The target is an anti-sigma factor antagonist from the Terrabacteria group.

Target sequence: MNSSIRVIEPSGLFDSTQAPKFCHDIEQLLNNKVVTIVVDFKDVTFMDSSGLGALVQSLKITRATGVKLLLCSFNDQLKMLFELTGMDQVFEIFSGREELEQKIDPFSPNSD

Starting nanobody, numbered sequentially along the chain: EVQLVESGGGLVQAGGSLRLSCVASGITMDRNANAWYRQPPGNERDWVATIILFFTVYADSVKGRFTVSRDNAKNTLYLQMNSLEPEDTATYYCWDAFNNIWGQGTLVTVSS

Folding the sequences together gives this model.
């Protein structure tokens, strides 16, 4: 089951121009019976409310199918946006891929 | 022009209730992330609650007592405040994430 982990690496501006592609990529991964989707934001420079909306919609879909959605590698703008909107209390967020990979075993607690 | 206008503040006894309103013009709230903040006298602005799509999230200090909601037909964000305590005394501000715009605030005073 851990081999069913897939990573999406968006880049640049995570906004209304990228939101449809991101949601499509999520749906494609769900069609391939993944267990966990990781979104690595290391190359994302900015996110707005449209990008947040795409993530919230993706969380709804992944929860409905039992798939975990994990986020990592926020820059300061993403950290501020999630903190200001309270979304840091909704999503499972890790500092980077290394931390996330250490916590993806069946006994690692999810962030809340 | 985009504007957010808060109303509904006032003086209330501890244990009482108030409902705050934030009317938006120049934007549509139905797909935005909107939040309530408060600034106690002499202190920094603190996050209170956020609504994105159908998700609501609350600061720990207000969970179970405050409810954020949105009426898309009236383009209005609400904050229902119950079981008010003197430490809830603050100027309450409405915030729109998409435009990064604040209202001018409405003062709530909770007396013991």
């Amino acid at each position: 089951m851990n081999s069913s982990i897939r990573v999406i690496e968006p880049s640049g501006l995570f906004d209304s121009t990228q939101a449809p592609k991101f949601c499509h990529d999520i749906e494609q991964l769900l069609n391939n019976k993944v267990v966990t989707i990781v979104v690595d934001f290391k190359d994302v420079t900015f996110m707005d409310s449209s990008g947040l909306g795409a993530l919230v919609q993706s969380l709804k879909i992944t929860r409905a199918t039992g798939v975990k959605l994990l986020l990592c590698s926020f820059n300061d703008q993403l950290k501020m946006l999630f903190e200001l909107t309270g979304m840091d209390q909704v999503f499972e967020i890790f500092s980077g891929r290394e931390e996330l990979e250490q916590k993806i075993d069946p006994f690692s607690p999810n962030s809340d | 022009e985009v504007q957010l206008v808060e109303s509904g503040g006032g003086l209330v006894q501890a244990g009482g209730s108030l409902r705050l309103s934030c009317v938006a013009s120049g934007i549509t709230m139905d797909r935005n992330a909107n939040a309530w903040y408060r600034q106690p006298p002499g202190n920094e602005r603190d996050w209170v609650a956020t609504i994105i799509l159908f998700f609501t999230v609350y600061a720990d200090s207000v969970k179970g007592r405050f409810t954020v909601s949105r009426d898309n037909a009236k383009n209005t964000l609400y904050l229902q405040m119950n079981s008010l305590e003197p430490e809830d005394t603050a100027t309450y501000y409405c915030w729109d994430a998409f435009n990064n715009i604040w209202g001018q605030g409405t003062l709530v005073t909770v007396s013991s």

All structures and outcomes here were computed, so statements about binding reflect the quality of a predicted interface and were never tested by experiment.

The first variant, I52D + L53V, altered two CDR2 residues of the nanobody. I52 lay against target L52, V56 and M87, and L53 also met target V56. Predicted affinity was lower than for the starting design, which remained the incumbent. The variant could not be placed on the target with confidence. A carboxylate among three nonpolar side chains would give up water without gaining a partner, a plausible cause, although the smaller residue at 53 may have contributed.

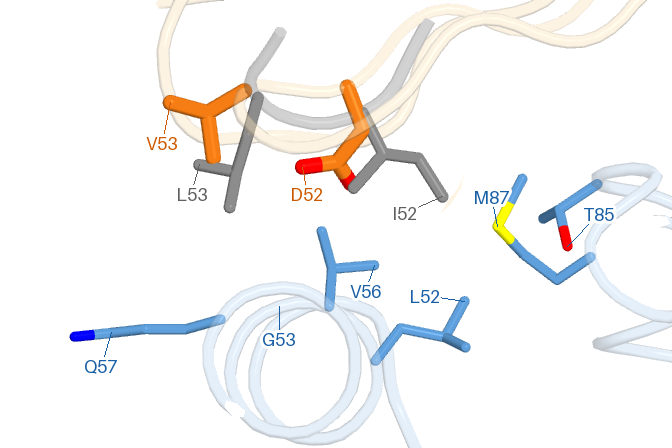
I52D + L53V laid onto the earlier pose near target L52, V56 and M87, with old side chains gray, new ones orange and target residues blue. The close-ups each come from a single predicted structure, whose polar contacts are dashed; only those that persist from model to model count as bonds in the text.

I52R + Y58L replaced the same isoleucine along with a CDR2 tyrosine that only grazed target Q89. This variant ranked far worse, and it too lacked a reliable pose. Arginine has a long aliphatic stem but ends in a charge, which probably suited the hydrophobic patch poorly.

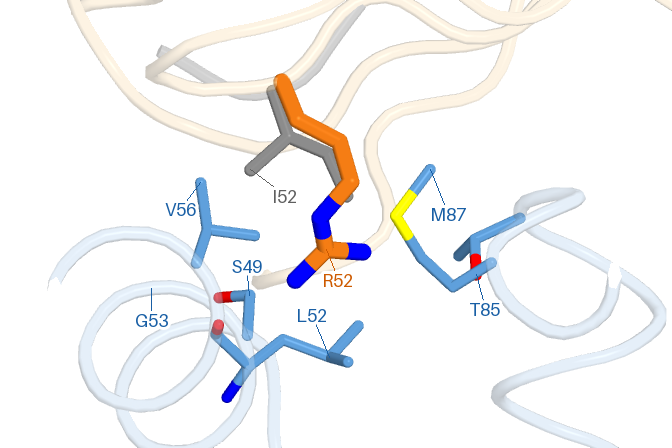
I52R laid onto the earlier pose, beside target L52, V56 and M87.

N32A removed a CDR1 amide that made slight contact with target S49. Predicted affinity was essentially unchanged, and the mutation was not kept. Alanine brushed S49 just as asparagine had, suggesting that the amide contributed little.

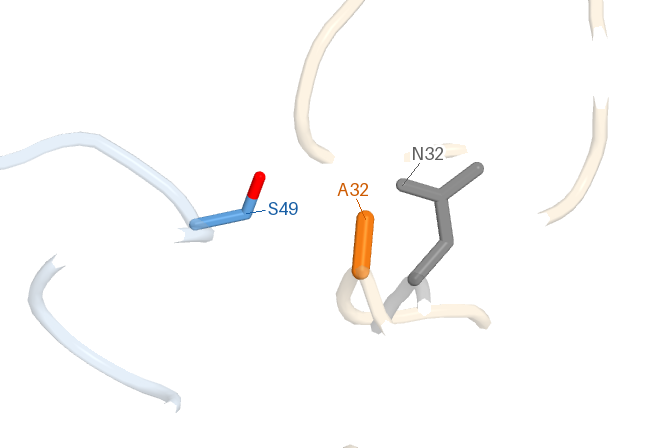
N32A next to target S49.

I52T changed only the residue facing target L52, V56 and M87. The variant was predicted to bind more weakly, and no dependable pose emerged. Threonine retains the β-branch of isoleucine but is shorter and carries a hydroxyl. Because this mutation stood alone, it showed that position 52 was sensitive even to an uncharged replacement, probably through loss of nonpolar surface.

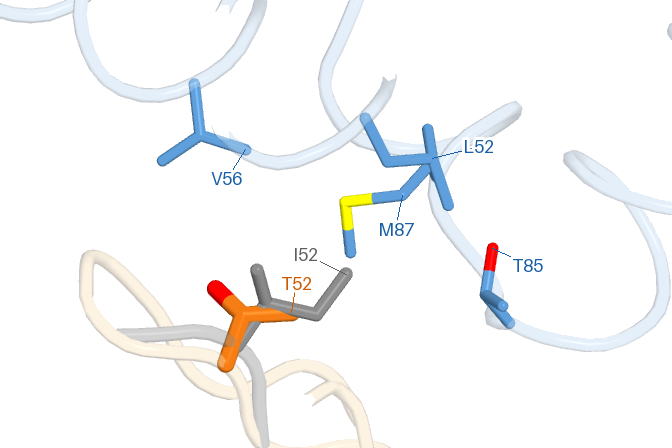
I52T laid onto the earlier pose, among target L52, V56, T85 and M87.

I52N + Y58F + F98S combined an amide at that position with changes to two lightly engaged residues: Y58, near target Q89, and F98 of CDR3, near target S49 and S50. The combination was computed to be unfavorable. Its placement was again uncertain, consistent with a polar group fitting badly at 52, though the three effects could not be separated.

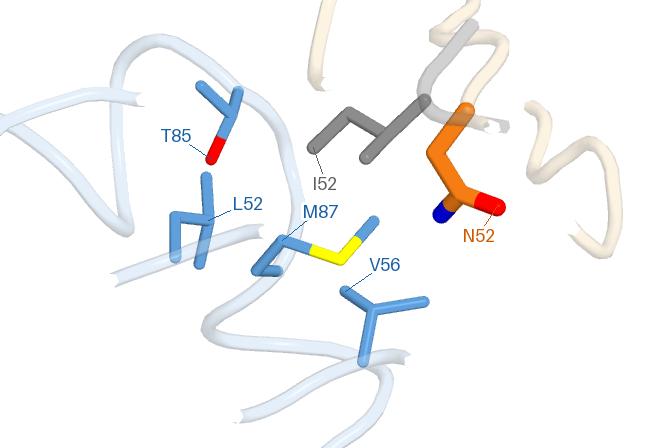
I52N with target L52, V56, T85 and M87.

V57A trimmed a CDR2 valine that rested on target G86, M87 and V90. The variant was predicted to bind more tightly and became the incumbent. Alanine kept only light contact with M87 and V90, but the binder's F55 now reached both, and its N32 formed a hydrogen bond to target S49. The smaller side chain may have let the loop settle more comfortably, so that a local loss was repaid by other residues.

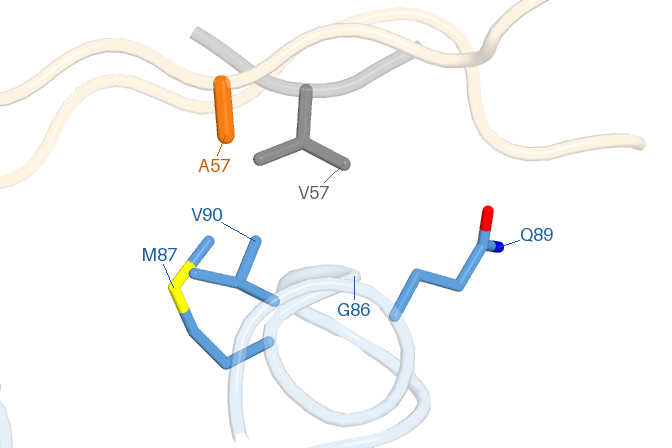
V57A beside target G86, M87, Q89 and V90.

On this background, I52L + F98R exchanged the isoleucine contacting target L52, V56 and M87 for its isomer and put a charge where F98 skimmed target S49. Predicted affinity was much lower, with no trustworthy pose. Leucine is comparably hydrophobic but branches one carbon farther out, so shape might matter at 52 as well as polarity. The arginine could equally have been responsible.

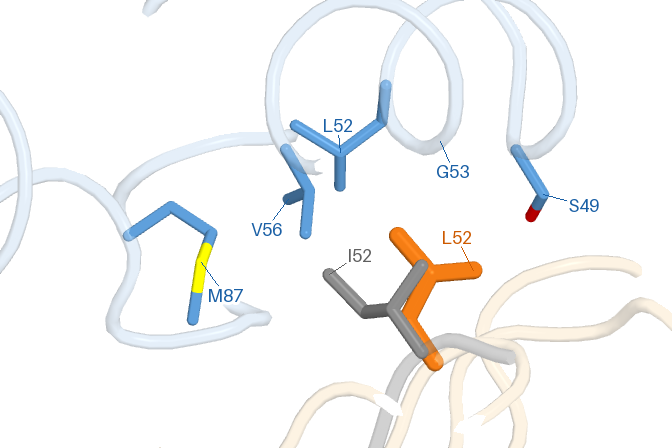
I52L near target S49, L52, V56 and M87.

A33G + L53I + A97L touched all three CDRs. A33 had been close to target S49 and T85, L53 lay over target G53, and A97 just reached S49. The variant ranked worse than the incumbent. Leucine at 97 pressed against target S49 and L81, I53 stayed on G53, and G33 still grazed S49. However, two hydrogen bonds disappeared, from binder N32 to S49 and from framework W47 to the backbone of target T85. Added bulk at 97 or a more flexible CDR1 may have disturbed them.

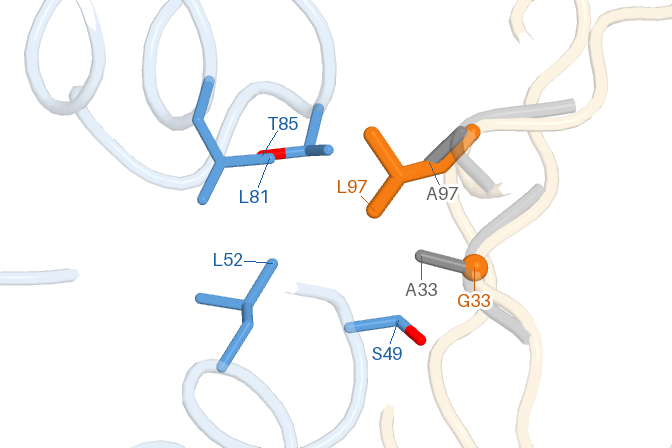
A97L and A33G with target S49, L52, L81 and T85.

W95T + N100I redistributed bulk within CDR3, where W95 had covered target L84 and T85 and N100 had scarcely met L84. Predicted affinity was higher, and this variant took over as the incumbent. I100 now packed against L84, while T95 touched it only lightly. Binder W47 shifted its packing from target T85 to M87 and V90, F55 left M87, and the backbone of R31 replaced N32 as the hydrogen-bond partner of target S49. Isoleucine is a natural match for an exposed leucine, and removing the indole may have allowed the binder to reseat, but neither mutation was tested alone.

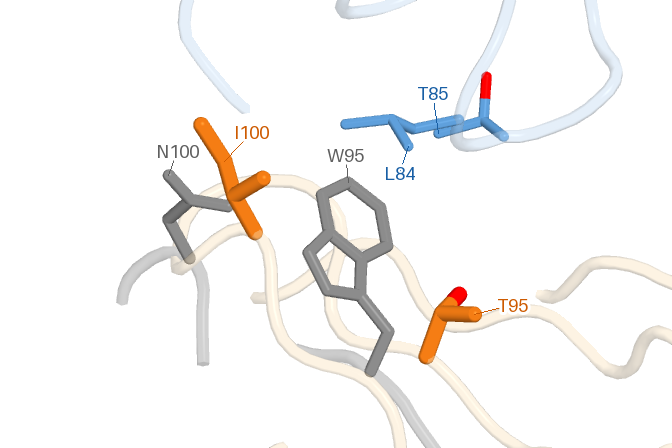
W95T + N100I facing target L84 and T85.

T50V + F98Y removed one hydroxyl and added another. T50 in CDR2 hydrogen-bonded to the backbone of target T85 and contacted T85 and M87, while F98 by now lay against target D48, S49 and L81. The pair was computed to be unfavorable. Valine preserved the packing but could not form the hydrogen bond, and tyrosine moved to target F46. A new backbone hydrogen bond from binder A33 to S49 evidently did not compensate. The missing hydroxyl at 50 was a likely cost, though the relocated ring could also have mattered.

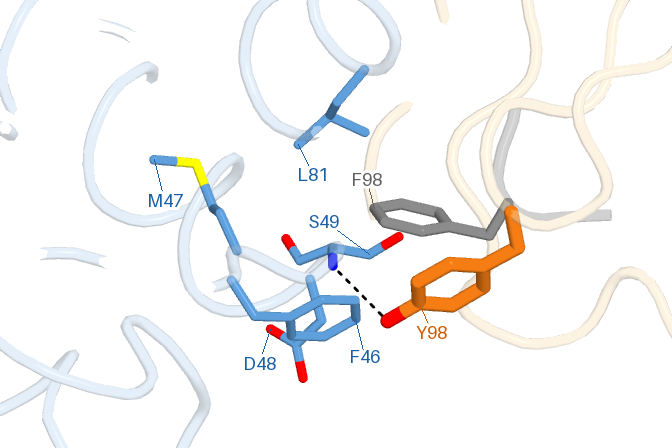
F98Y near target F46, D48, S49 and L81.

R31T + A35Y altered CDR1, where the R31 backbone bonded to target S49 and A35 sat at the edge of target L84. The variant was predicted to bind far more weakly. T31 made no lasting contact. Y35 reached L84, but binder I100 lost it, and W47 returned from target M87 and V90 to T85. Binder L53 and F55 regained contacts with target G53 and M87, respectively. The large ring probably crowded the interface and undid the previous arrangement.

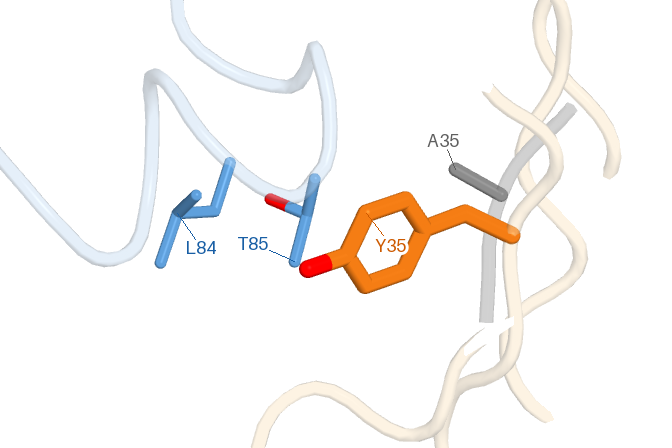
A35Y beside target L84 and T85.

R31D + T95W + A97V changed the residue whose backbone held target S49 and enlarged two with only faint contacts, T95 near target L84 and A97 near L81, L84 and T85. It ranked worse. D31 kept the backbone bond, W95 met L84 and V97 met T85, but binder I100 again lost L84. Bulky neighbors appeared to compete with I100 for that leucine, although an effect of the charge reversal could not be excluded.

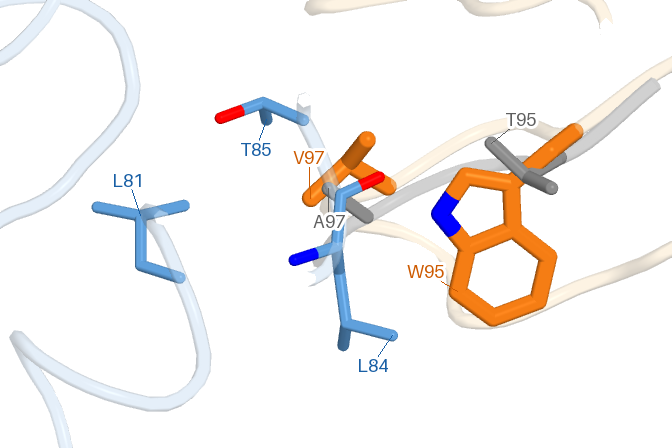
A97V and T95W with target L81, L84 and T85.

I52V + F55L + I100N affected three hydrophobic contacts: I52 with target L52 and M87, F55 with V56, and I100 with L84. Predicted affinity was lower. V52 touched target L52 and G53 but no longer M87, L55 spread across G53, V56 and Q57, and N100 remained against L84. Valine was probably too short to span the patch, and an amide would be a poorer partner for leucine. Either could have outweighed the broader contact at 55.

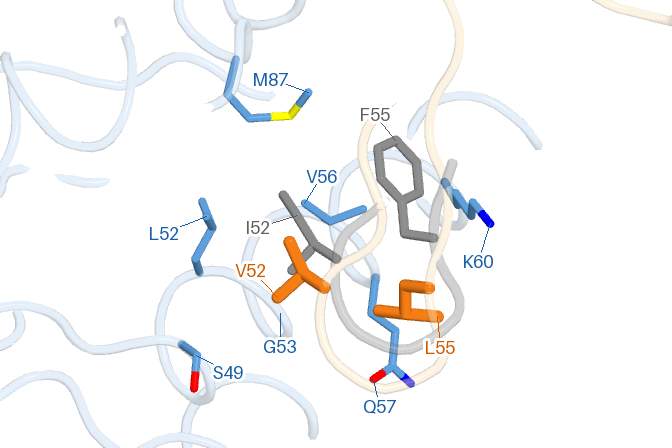
I52V and F55L near target L52, G53, V56, Q57 and M87.

A35W + F55I + F98W replaced the alanine bordering target L84 and the two phenylalanines, one on target V56 and the other on D48, S49 and L81. The set was computed to be strongly unfavorable and gave no credible pose. Together with the tyrosine result, this suggested that position 35 had little room for an aromatic ring, though both of those variants carried other mutations.

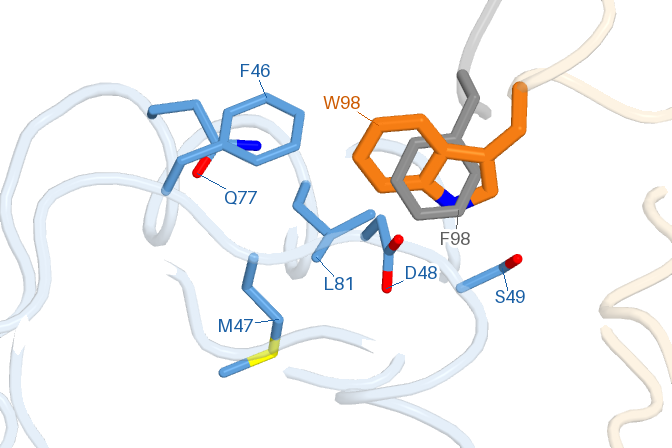
F98W with target F46, D48, S49 and L81.

T50S + F98L shrank the threonine that bonded to the backbone of target T85 and the ring lying on target D48, S49 and L81. The variant ranked about level with the incumbent and was not adopted. Serine kept the hydrogen bond while losing the packing against T85 and M87, and leucine retained only D48. The contrast with T50V + F98Y suggested that the hydroxyl at 50 mattered more than the methyl group, and that 98 did not need to be aromatic.

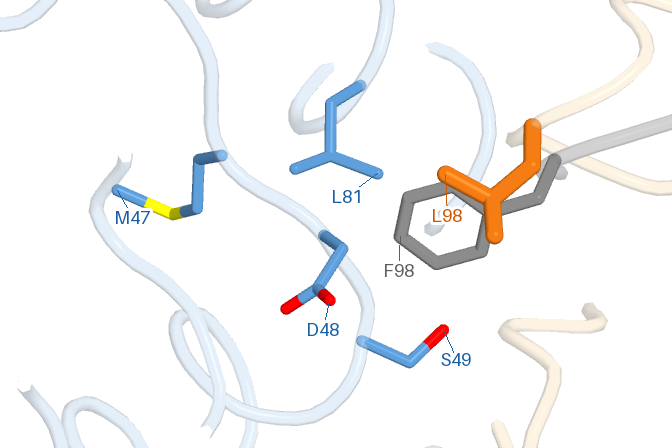
F98L beside target D48, S49 and L81.

L53I + F55I + F98I introduced three isoleucines. L53 had been making marginal contact with target S49, F55 rested on V56, and F98 on D48, S49 and L81. This variant was predicted to bind more tightly and became the incumbent. I53 packed against S49, I55 covered G53, V56 and Q57, and I98 kept only slight contact with S49 and L81. The backbone hydrogen bond to S49 passed from binder R31 to A33. Compact, branched side chains may have fitted the target helix more closely. L53I and F55I had each appeared in a lower-ranked variant, a reminder that a combined result does not judge its individual mutations.

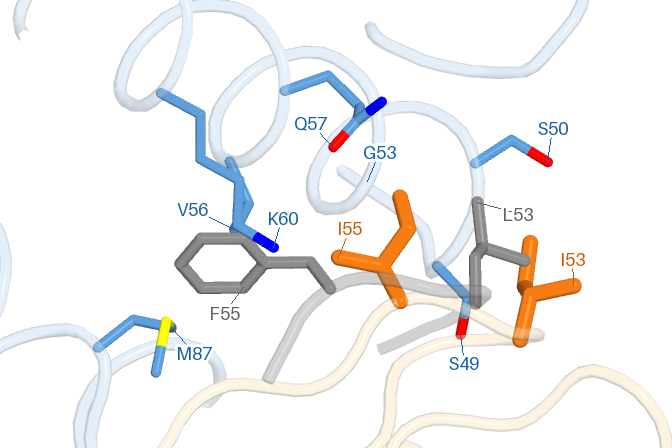
F55I and L53I along target S49, G53, V56 and Q57.

N32A + I53P + I55P removed the amide near target S49 and placed prolines where I53 met S49 and I55 met G53, V56 and Q57. Predicted affinity was far lower. All three positions kept their contacts, and P55 added target K60. However, binder I52 slid from target S49 and M87 toward G53 and V56, and the backbone bond to S49 reverted from A33 to R31. Since N32A had earlier been neutral, the likelier cause was that the prolines constrained CDR2 and displaced I52.

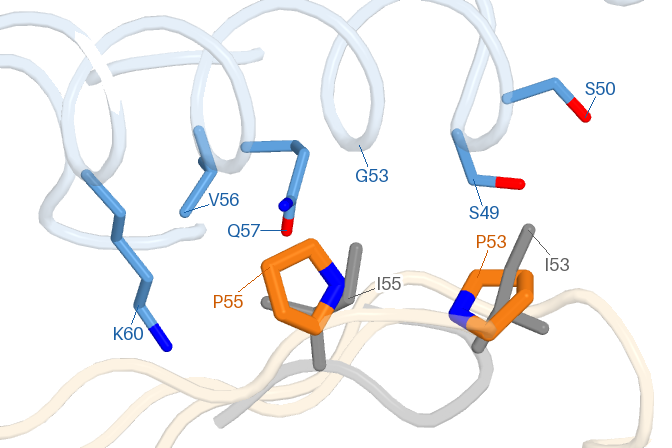
I55P and I53P with target S49, G53, V56, Q57 and K60.

The best design overall was therefore the L53I + F55I + F98I variant, which also carried V57A, W95T and N100I. It ranked far better than the starting nanobody, although its predicted interface was only moderately confident.

Final sequence: EVQLVESGGGLVQAGGSLRLSCVASGITMDRNANAWYRQPPGNERDWVATIIIFITAYADSVKGRFTVSRDNAKNTLYLQMNSLEPEDTATYYCTDAINIIWGQGTLVTVSS

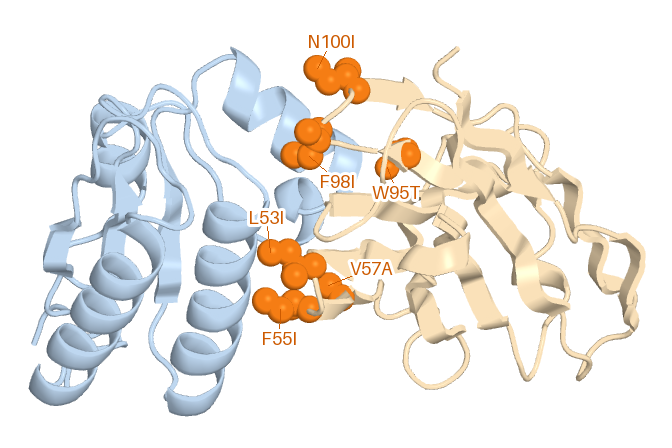
The final complex, with the target pale blue, the binder pale orange and the side chains that differ from the start as orange spheres.

For this target, the predictions favored nonpolar side chains of modest size against its helices, supported by hydrogen bonds to its backbone. In the final model, binder I52 spanned target S49, L52 and M87, flanked by I53 on S49 and I55 on G53, V56 and Q57. On the other side, binder I100 covered target M80 and L84, with A97 and W102 also against L84, while W47 lay over G86, M87 and V90. Binder T50 and W47 bonded to the backbone of target T85, T95 to that of L84, and Y37 to that of E83 and G86. The backbones of binder A33 and T56 bonded to target S49 and K60, respectively.

The favored pattern was isoleucine at 52, branched aliphatic residues at 53, 55 and 100, a hydroxyl at 50, and small side chains at 35, 57, 95 and 97. Position 98 accepted leucine or isoleucine. The predictions disfavored polar or charged groups at 52, prolines at 53 and 55, and bulk that displaced I100 from target L84, though most of this evidence came from combined mutations.